# Minibinder design against a ClbS/DfsB family protein

The target was a ClbS/DfsB family four-helix bundle protein from Ktedonobacteria.

Target sequence: MPSEQHFSRQELLAALEQGWKHYLPQVTKLSEEEQMRFAQEQGYPRVQDLLVHIFTWWERSMQRTSWLLSNPPLPPAQDHPLFGKSIDEWNAEAIAHYQHWTQADVEAKFATTLETLESFLKDLPETALDQERIQFWMCVETMDHYEEHRPPNELLPM

Starting binder sequence: MSELKKKALEYIEKYKNVDLDNEENREKAKKELSKIDPDIVYDMLEIVKNMEDEEAKKLVKKLIGLAISSYKGKRFRDFFSKKIDEILS

Structure prediction before any mutation:
Amino acid sequence: MPSEQHFSRQELLAALEQGWKHYLPQVTKLSEEEQMRFAQEQGYPRVQDLLVHIFTWWERSMQRTSWLLSNPPLPPAQDHPLFGKSIDEWNAEAIAHYQHWTQADVEAKFATTLETLESFLKDLPETALDQERIQFWMCVETMDHYEEHRPPNELLPM
Amino acid sequence: MSELKKKALEYIEKYKNVDLDNEENREKAKKELSKIDPDIVYDMLEIVKNMEDEEAKKLVKKLIGLAISSYKGKRFRDFFSKKIDEILS
């Protein structure tokens, strides 16, 4: 079970390689109408809103990990206005922040944030993942959150 | 002690003498707890993990349960629920 299983840095990186790295190409192969339906079935008016939701949680998890690795632990960065907010507040404000970005710009940000997450995991000391809180949130964002937003299999090319 | 952990303790202290079997009290607690940072909820898990008082553990389980009841991700809710059950088993 994901909550009891310890995942190594290499296993988290493999999860990115097998899942999130293929996400955007699989979603953007859908027609405009199919992308909108895919997002709306998950509660997002537009596909870019879904993408923003996903990558801002990656950003939050990286910030949390950096905070937990600080010595002494520093509070979350003051210049990140969403840290310390409820889940609903974080989600709404993240979407509002990117509301006027084009879909292409959001897709580019998704891709670069994923590259940042991959680099972050590659640089992470293996002992950092011995901290249960870092382990939990990294697993949630790399694995469980992917399972939650998985693109439709019937719409993927064979 | 971190500020997030201090807030978690404050919420636990606030509710320690509240009868959460009363529906009106439970709904008020749910309204407040569902609005807090999930990192505070995680600190409630860390606190209960180290508790020895079984009545206090039951209280904190109820508080975490109320907080996560509005979370949209089922696998996310299930993680917290499973961690609570493991701590109390």
């Amino acid at each position: 079970m994901p909550s009891e299983q310890h995942f190594s840095r290499q296993e988290l990186l493999a999860a990115l390689e097998q899942g999130w790295k293929h996400y955007l190409p699989q979603v953007t192969k859908l027609s405009e109408e199919e992308q909108m339906r895919f997002a709306q079935e998950q509660g997002y008016p537009r596909v870019q809103d879904l993408l923003v939701h996903i990558f801002t949680w990656w950003e939050r998890s990286m910030q949390r990990t950096s905070w937990l690795l600080s010595n002494p632990p520093l509070p979350p960065a003051q210049d990140h206005p969403l840290f310390g907010k409820s889940i609903d507040e974080w989600n709404a404000e993240a979407i509002a922040h990117y509301q006027h970005w084009t879909q292409a710009d959001v897709e580019a940000k998704f891709a670069t944030t994923l590259e940042t997450l991959e680099s972050f995991l590659k640089d992470l000391p293996e002992t950092a993942l011995d901290q249960e809180r870092i382990q939990f949130w990294m697993c949630v964002e790399t694995m469980d959150h992917y399972e939650e937003h998985r693109p439709p299999n019937e719409l993927l090319p064979m | 002690m971190s500020e997030l952990k201090k807030k978690a303790l404050e919420y636990i202290e606030k509710y320690k003498n509240v009868d959460l079997d009363n529906e009106e009290n439970r709904e008020k607690a749910k309204k407040e707890l569902s609005k807090i940072d999930p990192d505070i909820v995680y600190d409630m898990l860390e606190i209960v993990k180290n508790m020895e008082d079984e009545e206090a553990k039951k209280l904190v389980k109820k508080l975490i349960g109320l907080a996560i009841s509005s979370y949209k991700g089922k696998r996310f809710r299930d993680f917290f629920s499973k961690k609570i059950d493991e701590i109390l088993s």

All structures and binding outcomes here were predicted by computation, and none was measured.

## Helices 3 and 5 of the binder

The first variant combined Asp39 to Ala in helix 3 with Phe80 to Val in helix 5, and by the model it was far less likely to bind. Asp39 had formed salt bridges with the target's Arg60, Arg64 and Arg133, while Phe80 had rested against target Phe136. The variant could not be placed reliably, and neither swap could be blamed alone. The starting design remained the parent, the best design so far.

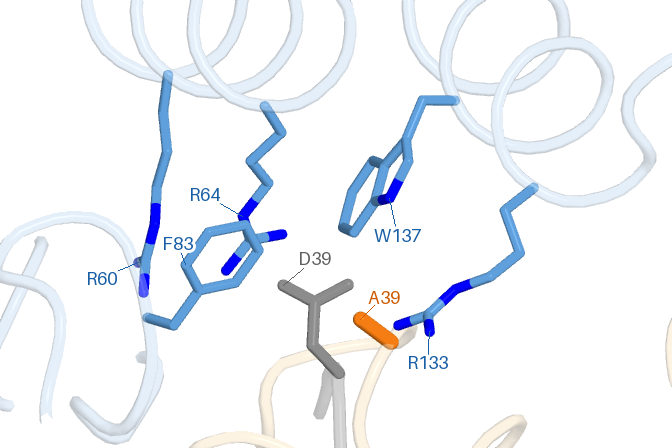
Binder Asp39 to Ala, with the old side chain gray, the new one orange, and target residues including Arg60, Arg64 and Arg133 blue. In every panel, a dashed line is a polar contact in that particular model; the text counts only contacts that most of the models share.

Swapping loop residue Ser34 to Thr and helix 5 residue Lys82 to His left the predicted chance of binding about the same. Thr34 grazed target Ser86, where serine had made no lasting contact. His82 settled against target Ser3, whereas lysine had only brushed Ser3 and Glu4. Both positions seemed peripheral, and the parent was kept.

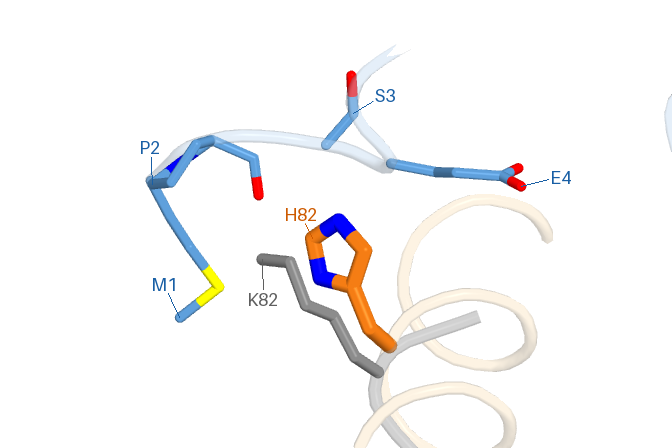
Binder Lys82 to His, near target Ser3 and Glu4.

With Asp43 to Asn and Glu46 to Leu, both in helix 3, the model judged binding far less likely. Asp43 had paired with target Arg133, while Glu46 had no regular partner. Removing negative charge near an arginine-rich surface may have hurt, but no dependable complex emerged to show how. Both swaps were dropped.

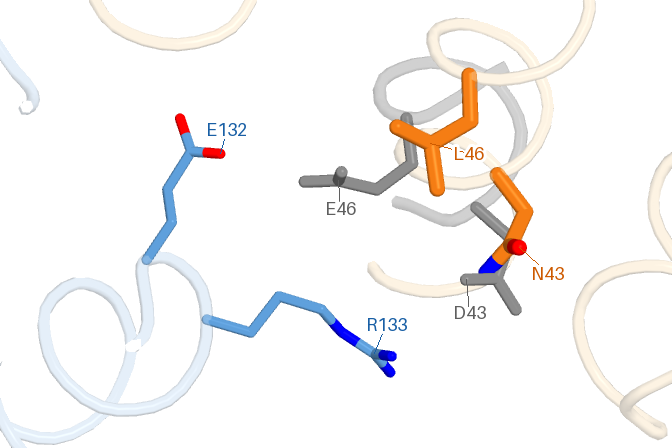
Binder Asp43 to Asn and Glu46 to Leu, with target Glu132 and Arg133.

## Helix 1 and the charged residues of helix 5

Glu3 to Lys, in helix 1, made the design more likely to bind, by the model. Glutamate had made no persistent contact, whereas lysine lay against target Ala77 and Phe83, plausibly through its long hydrocarbon stem. The binder also shifted: its Lys35 gained a backbone hydrogen bond with target Ile87 and contact with Asp88, and its Asp37 gained a salt bridge to target Arg64. Meanwhile, its Tyr42 and Phe80 left target Phe136. The benefit may have come from this repositioning as much as from the lysine's own contacts. This variant became the parent.

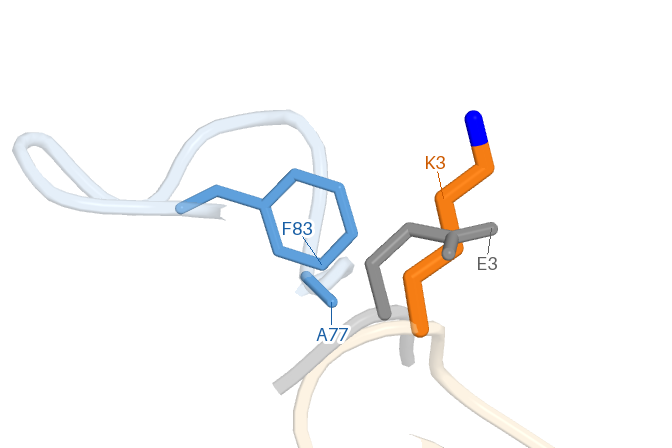
Binder Glu3 to Lys beside target Ala77 and Phe83, with the old binder overlaid on the new pose.

The helix 5 swaps Arg75 to Trp and Lys83 to Gly sharply lowered the modelled likelihood of binding. Arg75 had formed a salt bridge with target Asp144, and Lys83 with target Glu132. In a shifted pose, tryptophan touched the target's Pro2, Phe7, Cys139, Val140 and Asp144, while glycine held no contact. The new packing apparently could not replace the charge pairs, and glycine may also have loosened the helix. The parent stayed.

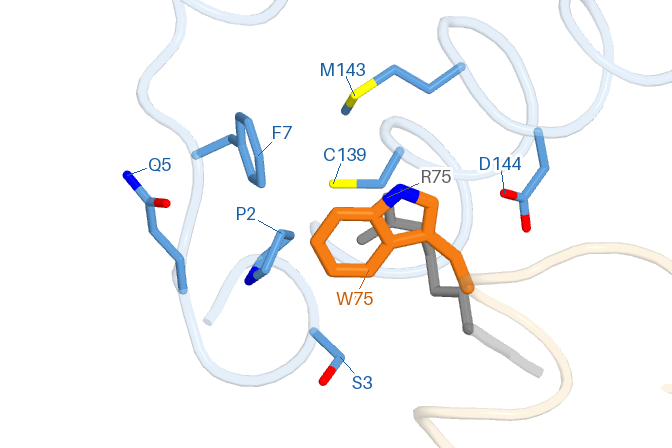
Binder Arg75 to Trp, among target Pro2, Phe7, Cys139 and Asp144.

## The loop before helix 3 and the target's arginines

After Lys35 to Leu in the binder's loop, predicted binding was about as likely as before. Leucine lost the salt bridge to target Asp88 but still leaned on that residue and kept the backbone hydrogen bond with target Ile87. That suggested lysine's charge added little here. The swap was not carried forward.

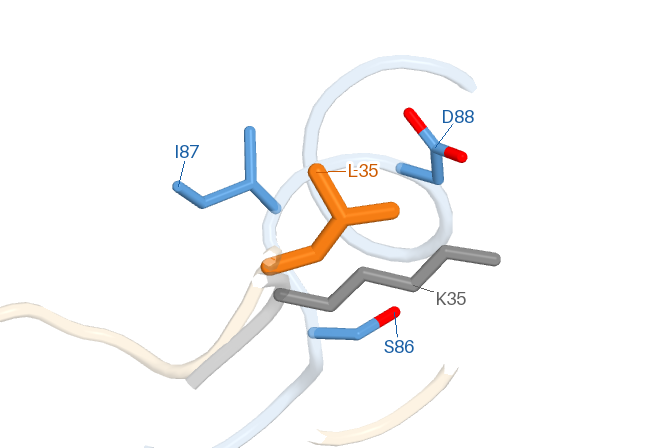
Binder Lys35 to Leu, alongside target Ser86, Ile87 and Asp88.

A variant carrying Asp39 to Tyr and Arg75 to Glu was far less likely to bind, according to the model, and was discarded. In the parent, Asp39 had paired with target Arg64 and Arg133, and Arg75 with target Asp144. No trustworthy pose was found for the variant. Tyrosine may have been too bulky, or glutamate may have been repelled by Asp144.

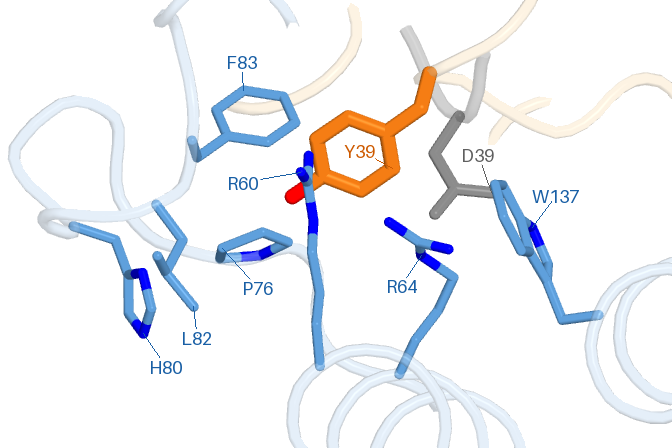
Binder Asp39 to Tyr, with target Arg60, Arg64, Phe83 and Trp137.

Arg26 to Lys in helix 2, together with Asp39 to Glu, also made predicted binding far less likely, leaving the parent in place. Neither residue at position 26 engaged the target. Glu39 kept the salt bridge to target Arg133 and the hydrogen bond to Trp137, but lost Arg64 and met Phe83 instead. The longer side chain may have fitted poorly despite its unchanged charge, though an indirect effect of Lys26 could not be excluded.

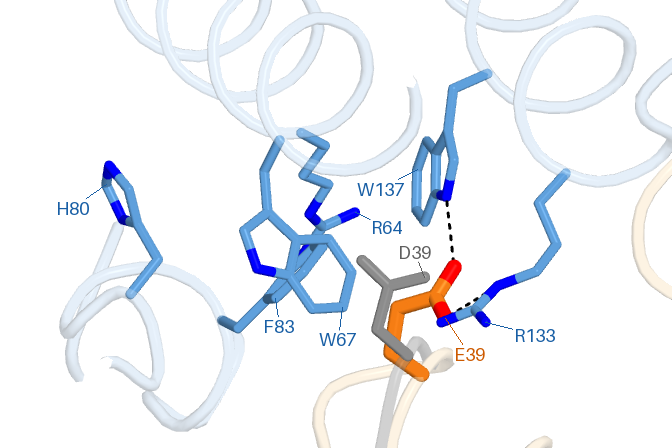
Binder Asp39 to Glu, near target Arg64, Phe83, Arg133 and Trp137.

## Around target Glu132 and Phe136

The model rated Tyr42 to Phe in helix 3, paired with Phe79 to His in helix 5, as less likely to bind. Without its hydroxyl, residue 42 lost a hydrogen bond to target Glu132 and lay against Arg133 and Phe136. His79 touched target Glu132 and Phe136 as phenylalanine had, but with a smaller, more polar ring. Either change could have been responsible, and neither was kept.

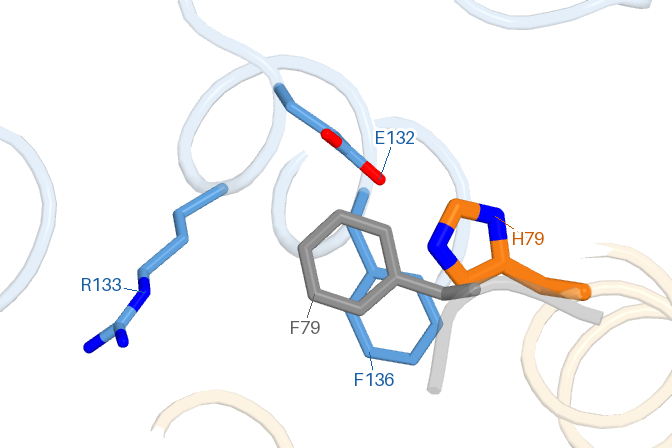
Binder Phe79 to His, facing target Glu132, Arg133 and Phe136.

On its own, Phe79 to Ile left the design far less likely to bind in the prediction. Isoleucine still reached target Phe136 but not Glu132, and the binder moved. Its Tyr42 lost the hydrogen bond to target Glu132, its Asp39 the salt bridge to Arg133, and its Leu4 the contact with Trp67. New packing elsewhere, including binder Tyr42 and Phe80 against target Phe136, did not compensate. Shape therefore seemed to matter beyond hydrophobicity, and Phe79 was retained.

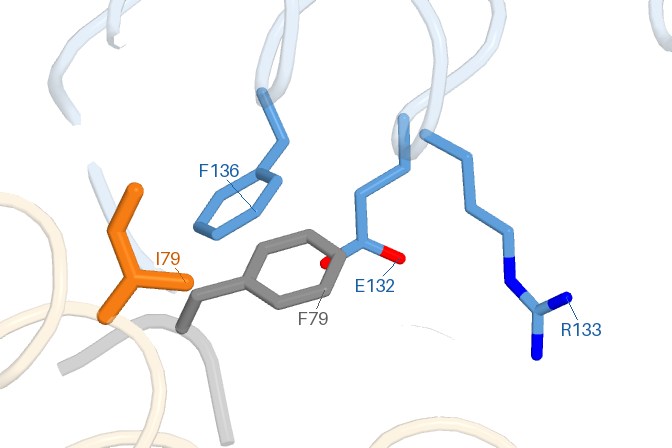
Binder Phe79 to Ile, with target Glu132, Arg133 and Phe136.

## Target Ile87, Asp88 and the face of binder helix 5

Combining Lys35 to Arg with Lys82 to Ile raised the modelled likelihood of binding and gave a new parent. Arg35 kept the backbone bond to target Ile87 and the salt bridge to Asp88, and added packing against Ile87. Ile82 gave up a salt bridge to target Glu4. Elsewhere, binder Asp37 traded its pairing with target Arg64 for a hydrogen bond to the Gly84 backbone, and binder Tyr71 met Ile87. Binder Asp39 and Asp43 lost their polar links to target Trp137 and Arg133, respectively. A closer fit around Ile87 was a plausible cause, although both swaps came together.

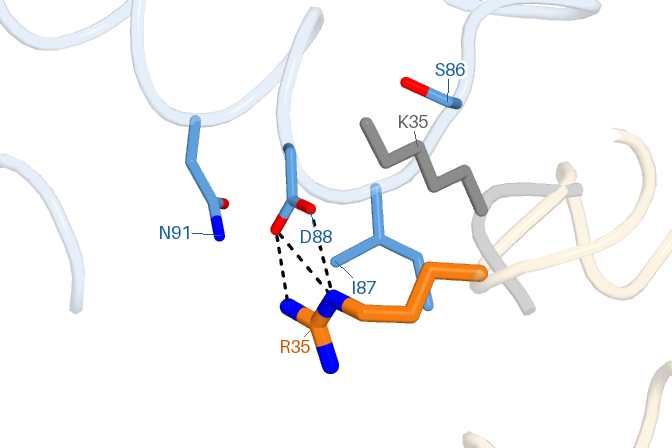
Binder Lys35 to Arg, beside target Ile87, Asp88 and Asn91.

By the model, Phe79 to Asp was less likely to bind than this parent, and it was set aside. Aspartate stayed against target Phe136 but lost Glu132, whose like charge may have repelled it, and binder Tyr42 again lost its hydrogen bond to Glu132. The contacts did not clearly explain why the setback was milder than with isoleucine, which had a different parent.

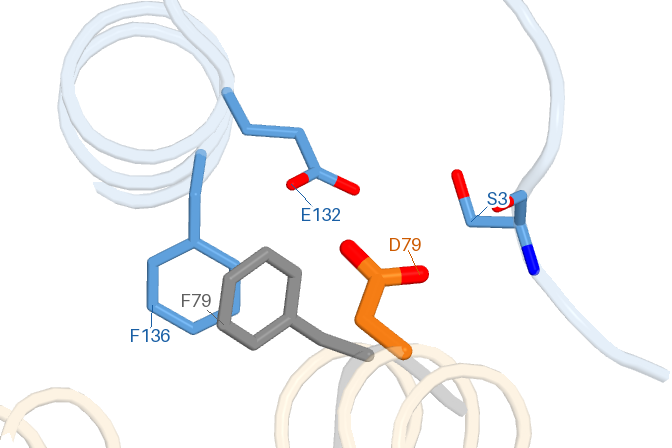
Binder Phe79 to Asp, near target Ser3, Glu132 and Phe136.

Predicted binding became less likely with Lys7 to Leu in helix 1 and Arg35 to Lys. Position 7 had no stable target contact either way. Lys35 kept only the backbone bond to target Ile87, while binder Asp37 and Tyr71 let go of target Gly84 and Ile87, respectively. This supported a role for arginine in seating the loop, without ruling out an effect of Leu7. The parent was unchanged.

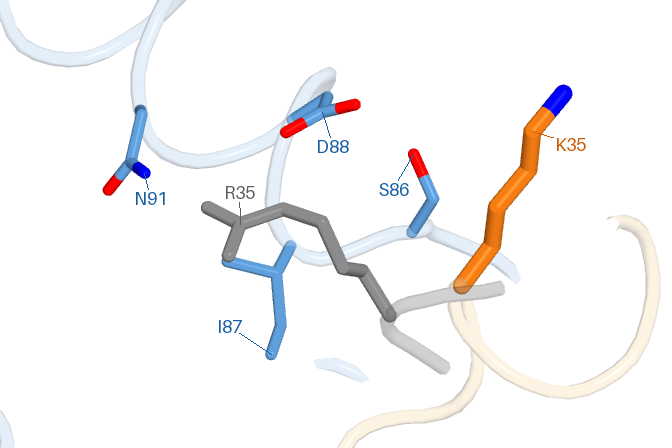
Binder Arg35 to Lys, with target Ile87, Asp88 and Asn91.

## Around target Arg133 and Trp137

Asp39 to Ala with Ile82 to Lys produced a variant more likely to bind, by the model, and it became the parent. Alanine gave up the salt bridges to target Arg64 and Arg133 and only skimmed those residues and Phe83, while binder Asp37 regained its bridge to Arg64. Lys82, like isoleucine, hardly reached target Glu4. A small residue at 39 may have freed Arg64 for Asp37, but the contacts did not settle which swap helped. The earlier setback with Ala39 might thus have reflected the accompanying Val80 or the different parent.

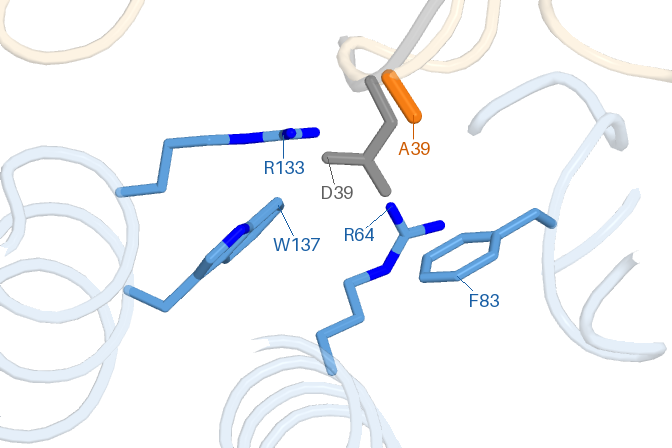
Binder Asp39 to Ala, among target Arg64, Phe83, Arg133 and Trp137.

Tyr42 to Ala and Phe76 to Leu together made binding far less likely in the model, and both were rejected. Ala42 lost the hydrogen bond to target Glu132 and the contact with Arg133. From helix 5, Phe76 had nestled among the target's Trp57, Phe136, Trp137 and Val140, whereas leucine reached only Phe136. Underfilling this hydrophobic patch probably contributed, though its cost could not be separated from that of losing tyrosine.

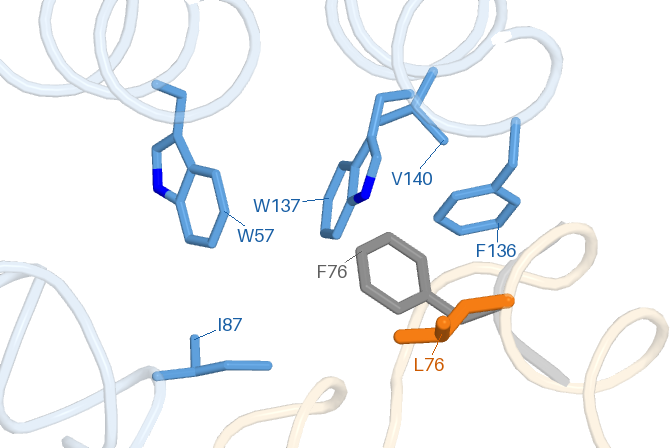
Binder Phe76 to Leu, with target Trp57, Phe136, Trp137 and Val140.

## The whole interface

The best design carried Glu3 to Lys, Lys35 to Arg and Asp39 to Ala, with position 82 restored to lysine. By the model, it was far more likely to bind than the starting design, and its interface was predicted with confidence.

Final binder sequence: MSKLKKKALEYIEKYKNVDLDNEENREKAKKELSRIDPAIVYDMLEIVKNMEDEEAKKLVKKLIGLAISSYKGKRFRDFFSKKIDEILS

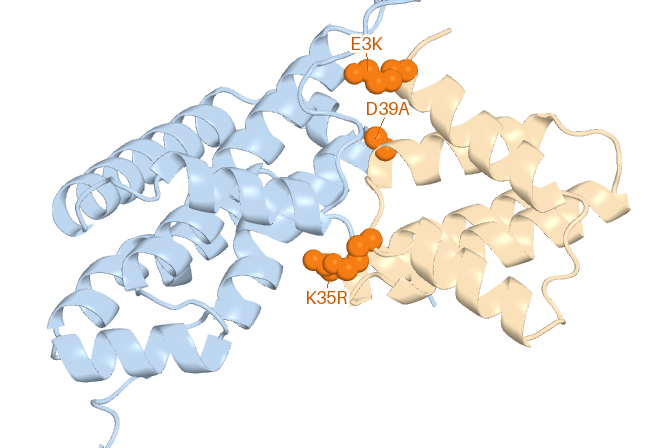
The final complex, with the target pale blue, the binder pale orange, and side chains that differ from the start as orange spheres.

The predictions favored an aromatic center on the binder, with Phe76 in the target's Trp57, Phe136, Trp137 and Val140 patch and Phe79 against target Glu132 and Phe136. Around it they favored complementary polar groups: binder Asp37 facing target Arg60 and Arg64, Arg75 facing target Asp144, and Lys83 and the Tyr42 hydroxyl facing target Glu132. Binder Arg35 suited the target's Ile87 and Asp88, and lysine was preferred to glutamate at binder position 3, although it held no lasting contact in the final complex. Single swaps supported the preferences at positions 3 and 79, while the others rested on paired swaps or contacts alone.

At binder position 39, alanine was acceptable in the final setting, whereas variants with the larger glutamate or tyrosine fared badly. The predictions also argued against replacing Phe79, even with a hydrophobic isoleucine, against shrinking Tyr42 and Phe76 together, and against removing the charges of Asp43 and Glu46 or of Arg75 and Lys83 in pairs.